A valine on a loop of the target, a bacterial aromatic-ring-hydroxylating dioxygenase beta subunit, marked the spot where strand, loop and helix residues of a 78-residue minibinder converged. The site extended from there along a target strand, toward an arginine-bearing helix, and across a loop rich in leucine and aspartate.

Target sequence: MSAVPDFATWQALTEVVLDEAACLDEQRWDDWLDHYTEDAVLWAPAWDAEHRLTDDPHNAVSLFYIEGRPALSDRAWRWSRGDSPASQPLPRTSHLIGSLRVLACDDTTAEVGSRWHTQVYRARRTWSYAGSYRHALRLDAGRWRIAGKTIVVTNDLLDTTLDLYHV

Starting binder sequence: RRFRIEIIGEDDGDVLLIQVTEEDDDDDSTLVQEIEARRDGTVSYEIELPKGRFSVSDLSREDQREIVRMRRDFLRRR

Predicted structure:
């Protein structure tokens, strides 16, 4: 499982990581959801008081822990249905993803590591989040999709809302 | 910092909602985190910060264990 993939495979795997983020920035929610397997898991562990990432989402509190594309679909539905009286515009985001490495690859599974930085703008305020990713990819119905997205956010202290479109 | 951890409800008996709110001295409260657990074992965490700042490590170990216990108790009930 340590064979270096050919360039076409490398490109296909890294394009999934980049395209998923582009869908968030472009607010193409249906296309975003289509990057995930039905059983996908998204996990952003929290930093504990000893400055370590928590390692078990079932026995500790996380920033995010979401199982299944239906839960992601529910989130995206809420993003698309904001009401005007109390609604706020969704933030504008720009994901920069770099240092992409294919860490493991076989015929049906792959793992990609990367670093990310998302600039966020909303209501005349700018802020950012940054960290590292681990994407578990699976060949699913002829297409590489995300079966797992582990998101390390460098900040333990959050100054404002954190949602899936930031990560 | 003072936090209140509340079960908001079990919508339709299939979903547990837990809200973590921060209370300040002015009797204002701010939702900082919402946890949803479903009967199929799925758990979703959501960070809500309309204002203020939050780190999960600001929750005491006891508060974090209480959140986990509420989730576990819900998943074990029939």
């Amino acid at each position: 499982m340590s064979a270096v993939p050919d360039f076409a495979t490398w490109q296909a795997l890294t394009e999934v990581v980049l395209d998923e983020a582009a869908c968030l920035d472009e607010q193409r929610w249906d296309d975003w959801l289509d990057h995930y397997t039905e059983d996908a898991v998204l996990w952003a562990p929290a930093w504990d008081a000893e400055h370590r990432l928590t390692d078990d989402p079932h026995n500790a509190v996380s920033l995010f822990y979401i199982e299944g594309r239906p839960a992601l679909s529910d989130r995206a539905w809420r993003w698309s249905r904001g009401d005007s009286p109390a609604s706020q515009p969704l933030p504008r985001t720009s994901h920069l993803i770099g240092s992409l490495r294919v860490l493991a690859c076989d015929d049906t599974t792959a793992e990609v590591g990367s670093r990310w930085h998302t600039q966020v703008y909303r209501a005349r305020r700018t802020w950012s989040y940054a960290g590292s990713y681990r994407h578990a990819l699976r060949l699913d119905a002829g297409r590489w999709r995300i079966a797992g997205k582990t998101i390390v956010v460098t900040n333990d202290l959050l100054d404002t809302t954190l949602d899936l479109y930031h990560v | 910092r003072r936090f209140r951890i509340e079960i908001i409800g079990e919508d339709d008996g299939d979903v547990l909602l837990i809200q973590v709110t921060e209370e300040d001295d002015d009797d204002d409260s701010t939702l900082v985190q919402e946890i949803e657990a479903r009967r199929d074992g799925t758990v979703s965490y959501e960070i809500e910060l309309p204002k203020g700042r939050f780190s999960v490590s600001d929750l005491s170990r006891e508060d974090q264990r209480e959140i986990v216990r509420m989730r576990r108790d819900f998943l074990r009930r029939r």

All structures and binding effects described here were computed, and however plausible they look, none was measured. Each trial made one or more substitutions in the current lead, meaning the best design up to that point.

## Trial 1: E46Q and R71E

Compared with the starting design, the E46Q and R71E variant was predicted to bind more weakly. Glu46, on binder strand 4, had formed salt bridges with target Arg75 and Arg78, while Arg71, on the binder helix, had hydrogen-bonded to the backbone of target Pro57 and His58. The variant could not be placed reliably. Glutamine lacks the charge for a salt bridge and glutamate cannot replace arginine as a hydrogen-bond donor, so either substitution may have contributed.

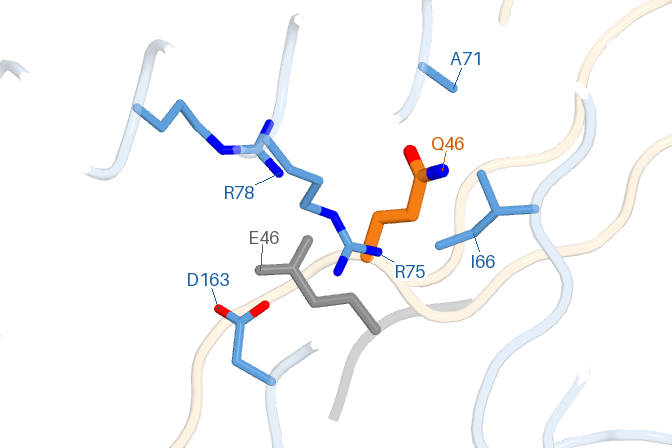
E46Q near target Arg75, Arg78 and Asp163, with the variant laid onto the earlier pose, the old side chain gray, the new one orange and target residues blue. These views use one predicted model apiece and draw its polar contacts as dashes; the description keeps to bonds found in a majority of the models.

## Trial 2: D58F

With D58F, the binder was predicted to grip the target far less well. Asp58 sat in a binder loop without any lasting target contact, and the variant had no dependable pose, so the contacts did not explain this large loss.

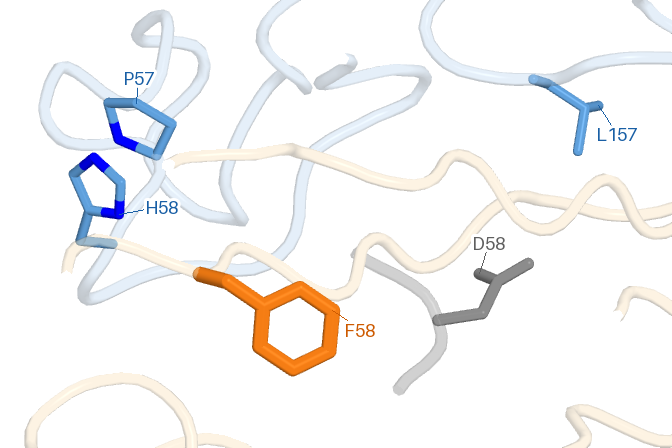
D58F laid onto the earlier pose, with target Pro57, His58 and Leu157.

## Trial 3: R71M

R71M weakened predicted binding to the target. Methionine is long and flexible, but it cannot donate the hydrogen bonds that binder Arg71 had made to the backbone of target Pro57 and His58. Their loss was a likely cause, although the variant's placement was uncertain.

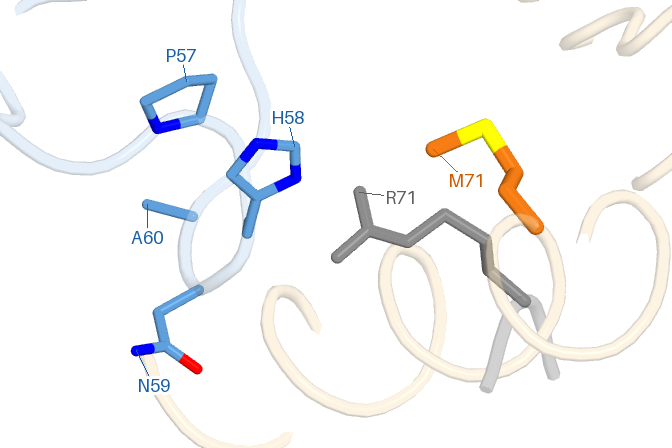
R71M beside target Pro57, His58, Asn59 and Ala60.

## Trial 4: R38Y

Grafting R38Y onto the current lead loosened its modelled grip. Arg38, on binder strand 3, had formed a salt bridge with target Asp74. The new contacts could not be established, but a neutral tyrosine would give up that charge pairing.

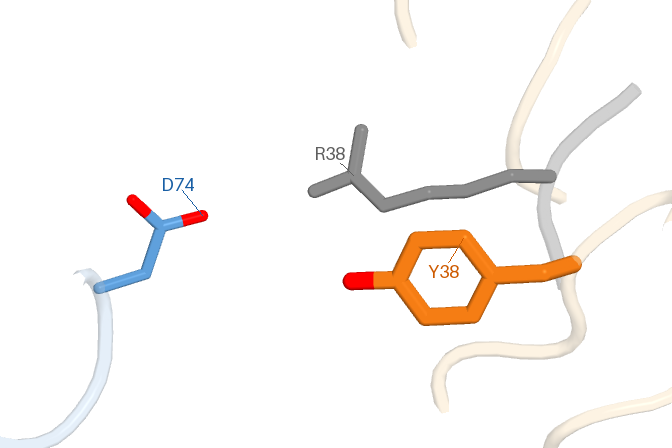
R38Y overlaid on the earlier pose, with target Asp74.

## Trial 5: S55D

The S55D variant was computed to bind more weakly than the current lead. Ser55, in a binder loop, had hydrogen-bonded to the backbone of target Asp156 and rested against Leu157. No clear binding arrangement emerged for the variant, though repulsion between the new aspartate and target Asp156 was a plausible explanation.

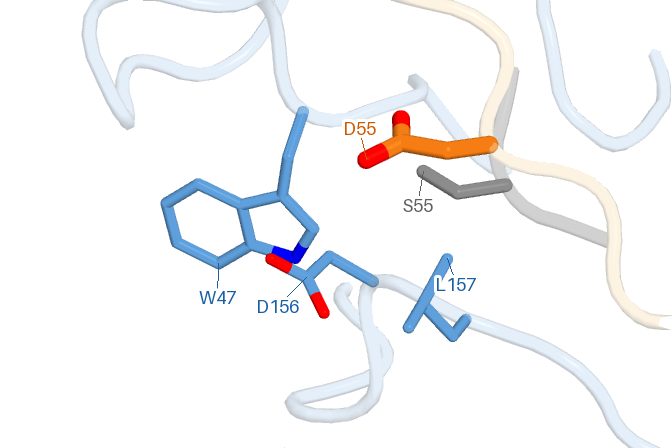
S55D with target Trp47, Asp156 and Leu157.

## Trial 6: V56L

With V56L, the binder was expected to hold the target less firmly. Binder Val56 had reached from its loop to pack against target Ala46 and Val61. Leucine is also hydrophobic but longer, so it may have crowded that space. The variant's pose was too uncertain to confirm this.

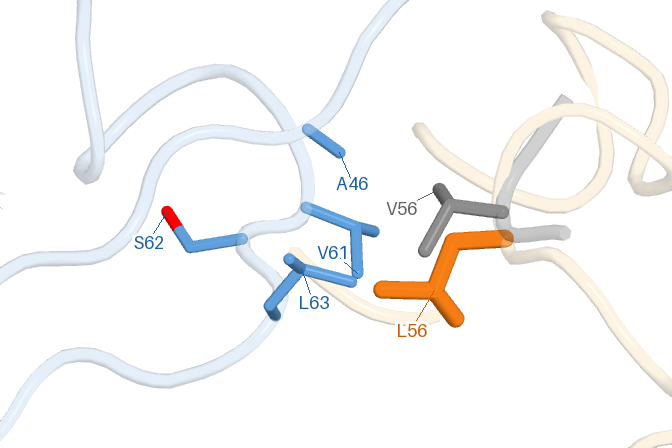
V56L among target Ala46, Val61, Ser62 and Leu63.

## Trial 7: L49P and F54L

Together, L49P and F54L weakened computed binding. Leu49, on binder strand 4, had lain against target Leu158 and Thr160, and Phe54, in the following loop, had shared a backbone hydrogen bond with target Leu158. Proline lacks an amide hydrogen and often distorts strands, but with paired substitutions and no trustworthy pose, neither could be singled out.

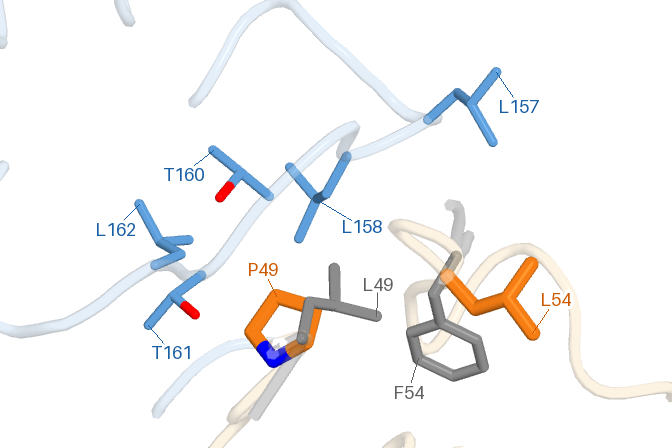
L49P and F54L laid onto the earlier pose, near target Leu157, Leu158 and Thr160.

## Trial 8: I47H and S57Y

Adding I47H and S57Y to the current lead loosened its predicted grip. Ile47, on binder strand 4, had nestled against target Leu63 and Leu158, while binder loop residue Ser57 had touched target Asp48. A polar histidine may have suited the leucines poorly, or tyrosine may have been too bulky for the serine's place. The variant's position on the target remained unresolved.

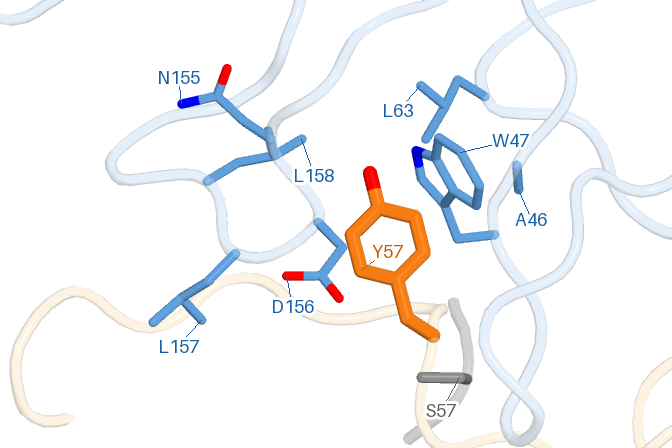
S57Y with target Ala46, Trp47, Asp156 and Leu157.

## Trial 9: Y45F and F54Y

Against the current lead, the Y45F and F54Y variant was predicted to be the weaker binder. Tyr45, on binder strand 4, had hydrogen-bonded to the backbone of target Ala60 and packed against Val61, Ser62, Phe64 and Tyr65. Phenylalanine kept the ring but removed its hydroxyl, while F54Y added a hydroxyl to a loop residue that had bonded through its backbone. No reliable pose emerged, and the effects could not be separated.

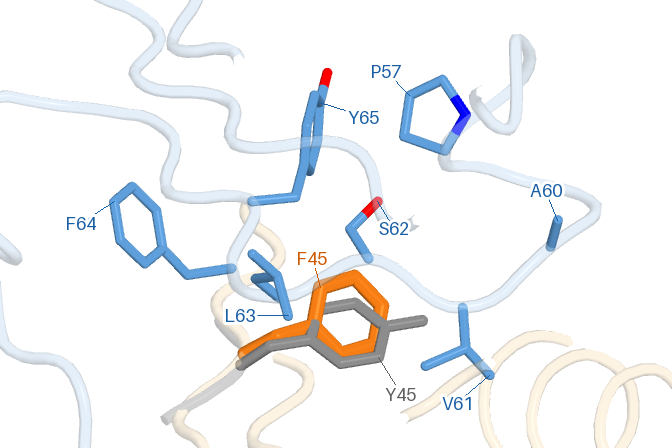
Y45F with target Ala60, Val61, Ser62, Phe64 and Tyr65.

## Trial 10: Y45H and R71N

With Y45H and R71N, the binder had a poorer modelled grip. Both new side chains can form hydrogen bonds, but they are shorter than binder Tyr45 and Arg71 and may have fallen short of the target backbone between Pro57 and Ala60. That remained an inference, since the variant could not be positioned with confidence.

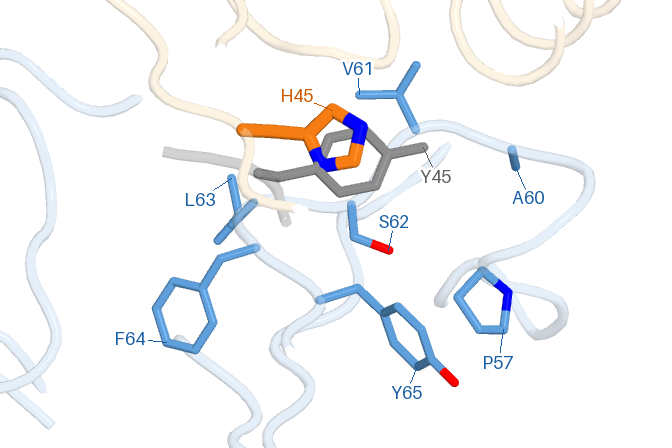
Y45H near target Pro57, Ala60, Val61 and Tyr65.

## Trial 11: G52N and F54T

G52N and F54T greatly weakened predicted binding, leaving the starting design as the current lead. In the binder loop, Gly52 had only grazed target Leu158 and Asp159, near the backbone bond between binder Phe54 and target Leu158. Glycine permits unusual backbone angles and beta-branched threonine restricts them, so either substitution may have reshaped the loop. The variant's own contacts could not be determined.

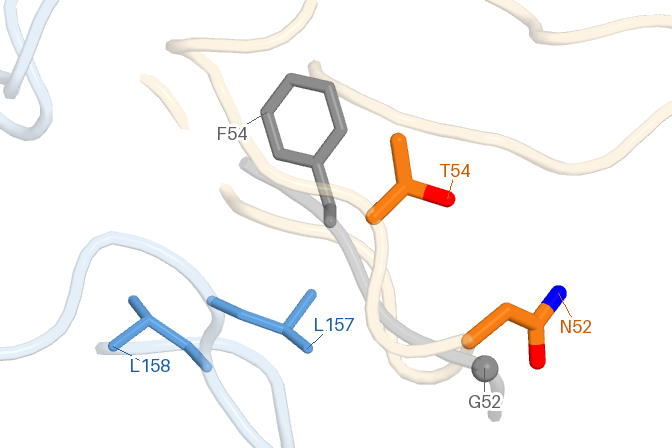
G52N and F54T beside target Leu157 and Leu158.

## Trial 12: Q33F and S55R

Grafting Q33F and S55R onto the current lead improved its predicted grip, and both were carried forward. On binder strand 3, Gln33 had hydrogen-bonded to the backbone of target Ser62, whereas Phe33 lay against target Val61. In the binder loop, Arg55 gave up the serine's hydrogen bond to the backbone of target Asp156 and packed along Asp156 and Leu157.

An aromatic ring on the valine and a positive charge near the aspartate both made chemical sense, and the latter fitted the opposite result of S55D, but neither was tested alone. The gain came even though binder Thr42 lost its contact with target Glu67, binder Ser44 its backbone bond with target Tyr65, and binder Tyr45 its contact with target Val61. Binder Arg38 also came close to the like-charged target Arg78.

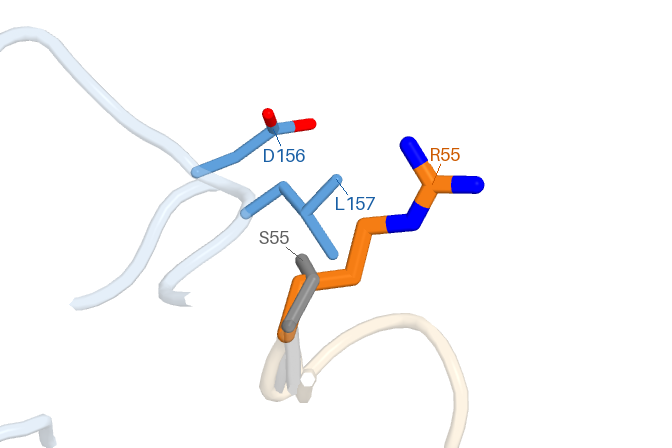
S55R with target Asp156 and Leu157.

## Trial 13: R71L

The R71L variant was predicted to bind more weakly than the current lead. Binder Arg71 had hydrogen-bonded to the backbone of target Pro57, while leucine made no persistent contact. The pose shifted, giving binder Ile47 a backbone bond with target Leu63 but separating binder Phe33 from target Val61. Together with R71M, this suggested that a hydrophobic side chain could not stand in for a long hydrogen-bond donor here.

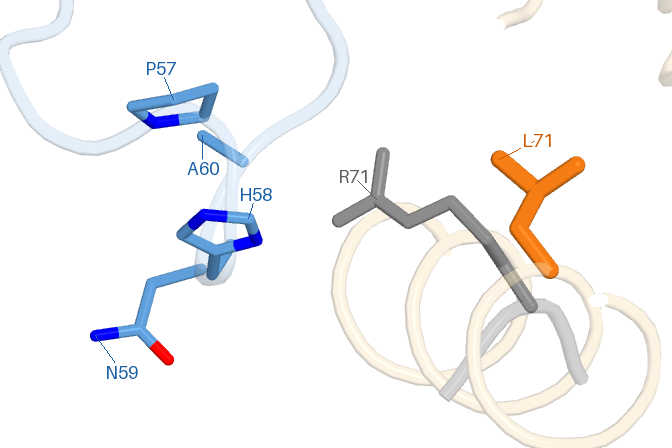
R71L with target Pro57, His58, Asn59 and Ala60.

## Trial 14: P50L

With P50L, the binder was predicted to grip the target far better, and this variant became the current lead. Pro50, on binder strand 4, had only brushed target Thr161, and Leu50 had no steady contact, so direct packing did not explain the gain.

The pose shifted, however. Binder Val43 gained a backbone hydrogen bond to target Glu67 and packed against Tyr65, and binder Thr42 again met target Glu67. Target Arg78 lost its salt bridge with binder Glu36 but was also freed from the nearby charge of binder Arg38. Removing proline may have let strand 4 lie better along the target strand, an effect of backbone shape that need not have been specific to leucine.

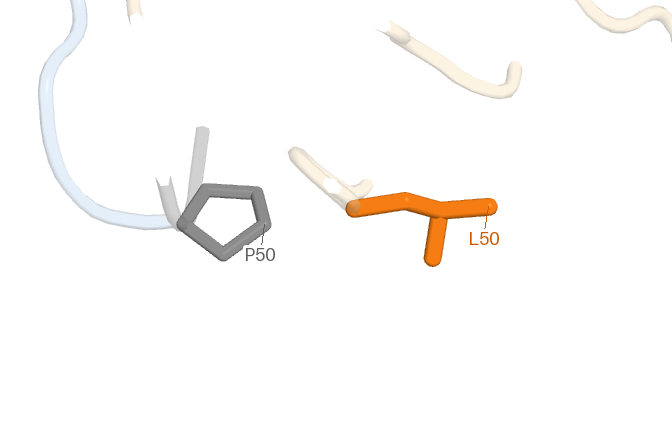
P50L with the old binder laid onto the new pose and no target residue close enough to be drawn.

## Trial 15: E46W

E46W sharply weakened modelled binding. Glu46, on binder strand 4, had formed a salt bridge with target Arg75, whereas tryptophan merely skimmed target Phe64 and Ile66. Binder Val43 lost a hydrogen bond to target Glu67, and binder Tyr45 lost one to target His58. The large neutral ring apparently cost both the charge pairing and the fit of the strand, which new contacts elsewhere did not make up for.

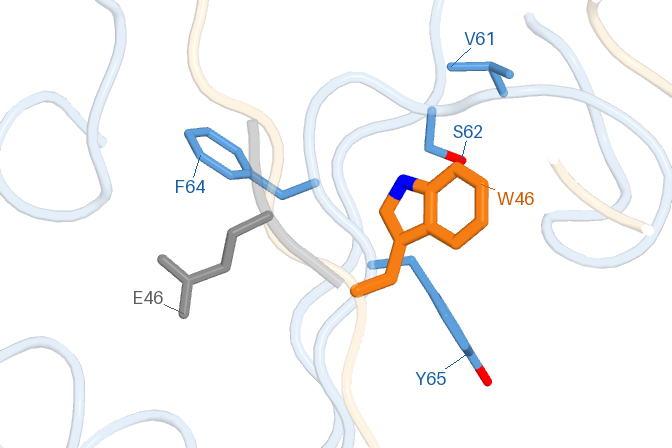
E46W with the old binder laid onto the new pose, near target Val61, Ser62, Phe64 and Tyr65.

## Trial 16: L49Y

Introducing L49Y into the current lead greatly loosened its computed grip. Binder Leu49 had packed against target Asp159 and Thr160 and made a backbone hydrogen bond to Thr161. Tyrosine made only glancing contact with target Leu158 and Asp159. Binder Ile47 also parted from target Leu63, and binder Ser57 from target Trp47 and Asp156, suggesting that the rigid ring fitted poorly and disturbed other parts of the interface.

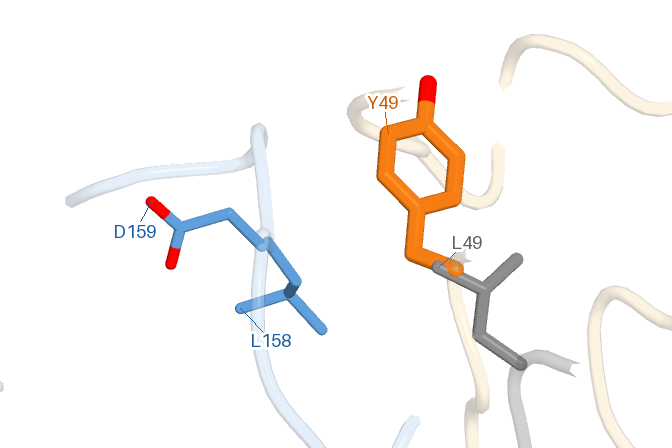
L49Y with the old binder laid onto the new pose, beside target Leu158 and Asp159.

## Trial 17: D14S and D28G

Relative to the current lead, the D14S and D28G variant was predicted to bind far more weakly. Both positions lay in binder loops and had no stable target contact before or after. Even so, hydrogen bonds from binder Val43 to target Glu67 and from binder Tyr45 to target His58 disappeared. An indirect effect on fold or charge was possible, but the local contacts offered no explanation.

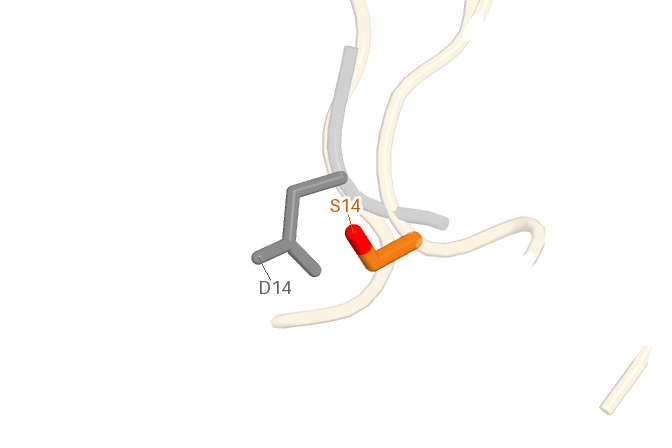
D14S with the old binder laid onto the new pose and no target residue near enough to show.

## Trial 18: R72Y

With R72Y, the binder was predicted to grip the target about as well as before, and the substitution was not kept. Arg72, on the binder helix, had hydrogen-bonded to target Asn59 and the backbone of His58, while tyrosine made no lasting contact. Those bonds therefore seemed dispensable, unlike those of the neighbouring binder Arg71.

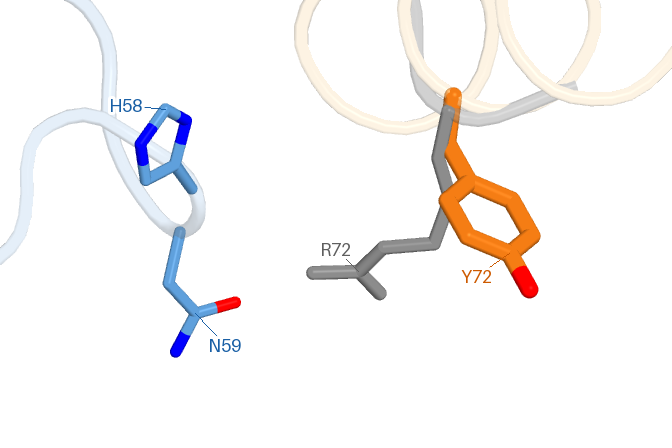
R72Y with target His58 and Asn59.

## The final design and what the target favored

The best design was the trial 14 variant, which carried Q33F, P50L and S55R. It was predicted to bind far better than the starting design, and its interface was modelled with confidence.

Final binder sequence: RRFRIEIIGEDDGDVLLIQVTEEDDDDDSTLVFEIEARRDGTVSYEIELLKGRFRVSDLSREDQREIVRMRRDFLRRR

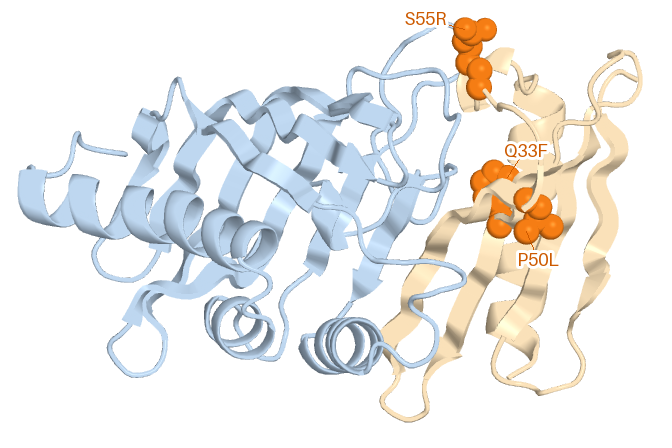
The whole final complex, with the target pale blue, the binder pale orange and the Q33F, P50L and S55R side chains as orange spheres.

The predictions favored a binder whose strand 4 paired with the target strand, through backbone bonds from binder Val43 to target Glu67 and from binder Tyr45 to target Tyr65. Along that binder strand, the best design had a tyrosine at 45 to bond with target His58, an acidic residue at 46 for target Arg75, and aliphatic residues at 47 and 49 for target Leu63 and Thr160. Leucine was strongly preferred to proline at binder position 50.

Around target Val61, the favored arrangement brought together binder Phe33, Gln64 and Ile67, while binder Arg71 donated hydrogen bonds to the backbone of target Pro57, His58 and Ala60. In the binder loop, Phe54 bonded through its backbone to target Leu158, Arg55 formed a salt bridge with target Asp156, and a compact Val56 rested on target Ala46. The evidence was less direct for binder positions 33, 45, 47 and 54, and for arginine at 55, since these were changed only in pairs.

The predictions argued against replacing binder Arg71, putting an acid at 55, lengthening Val56, or introducing the aromatic rings tried at 38, 46, 49 and 58. They also favored caution with the binder loops, where substitutions weakened modelled binding even at residues with little or no target contact.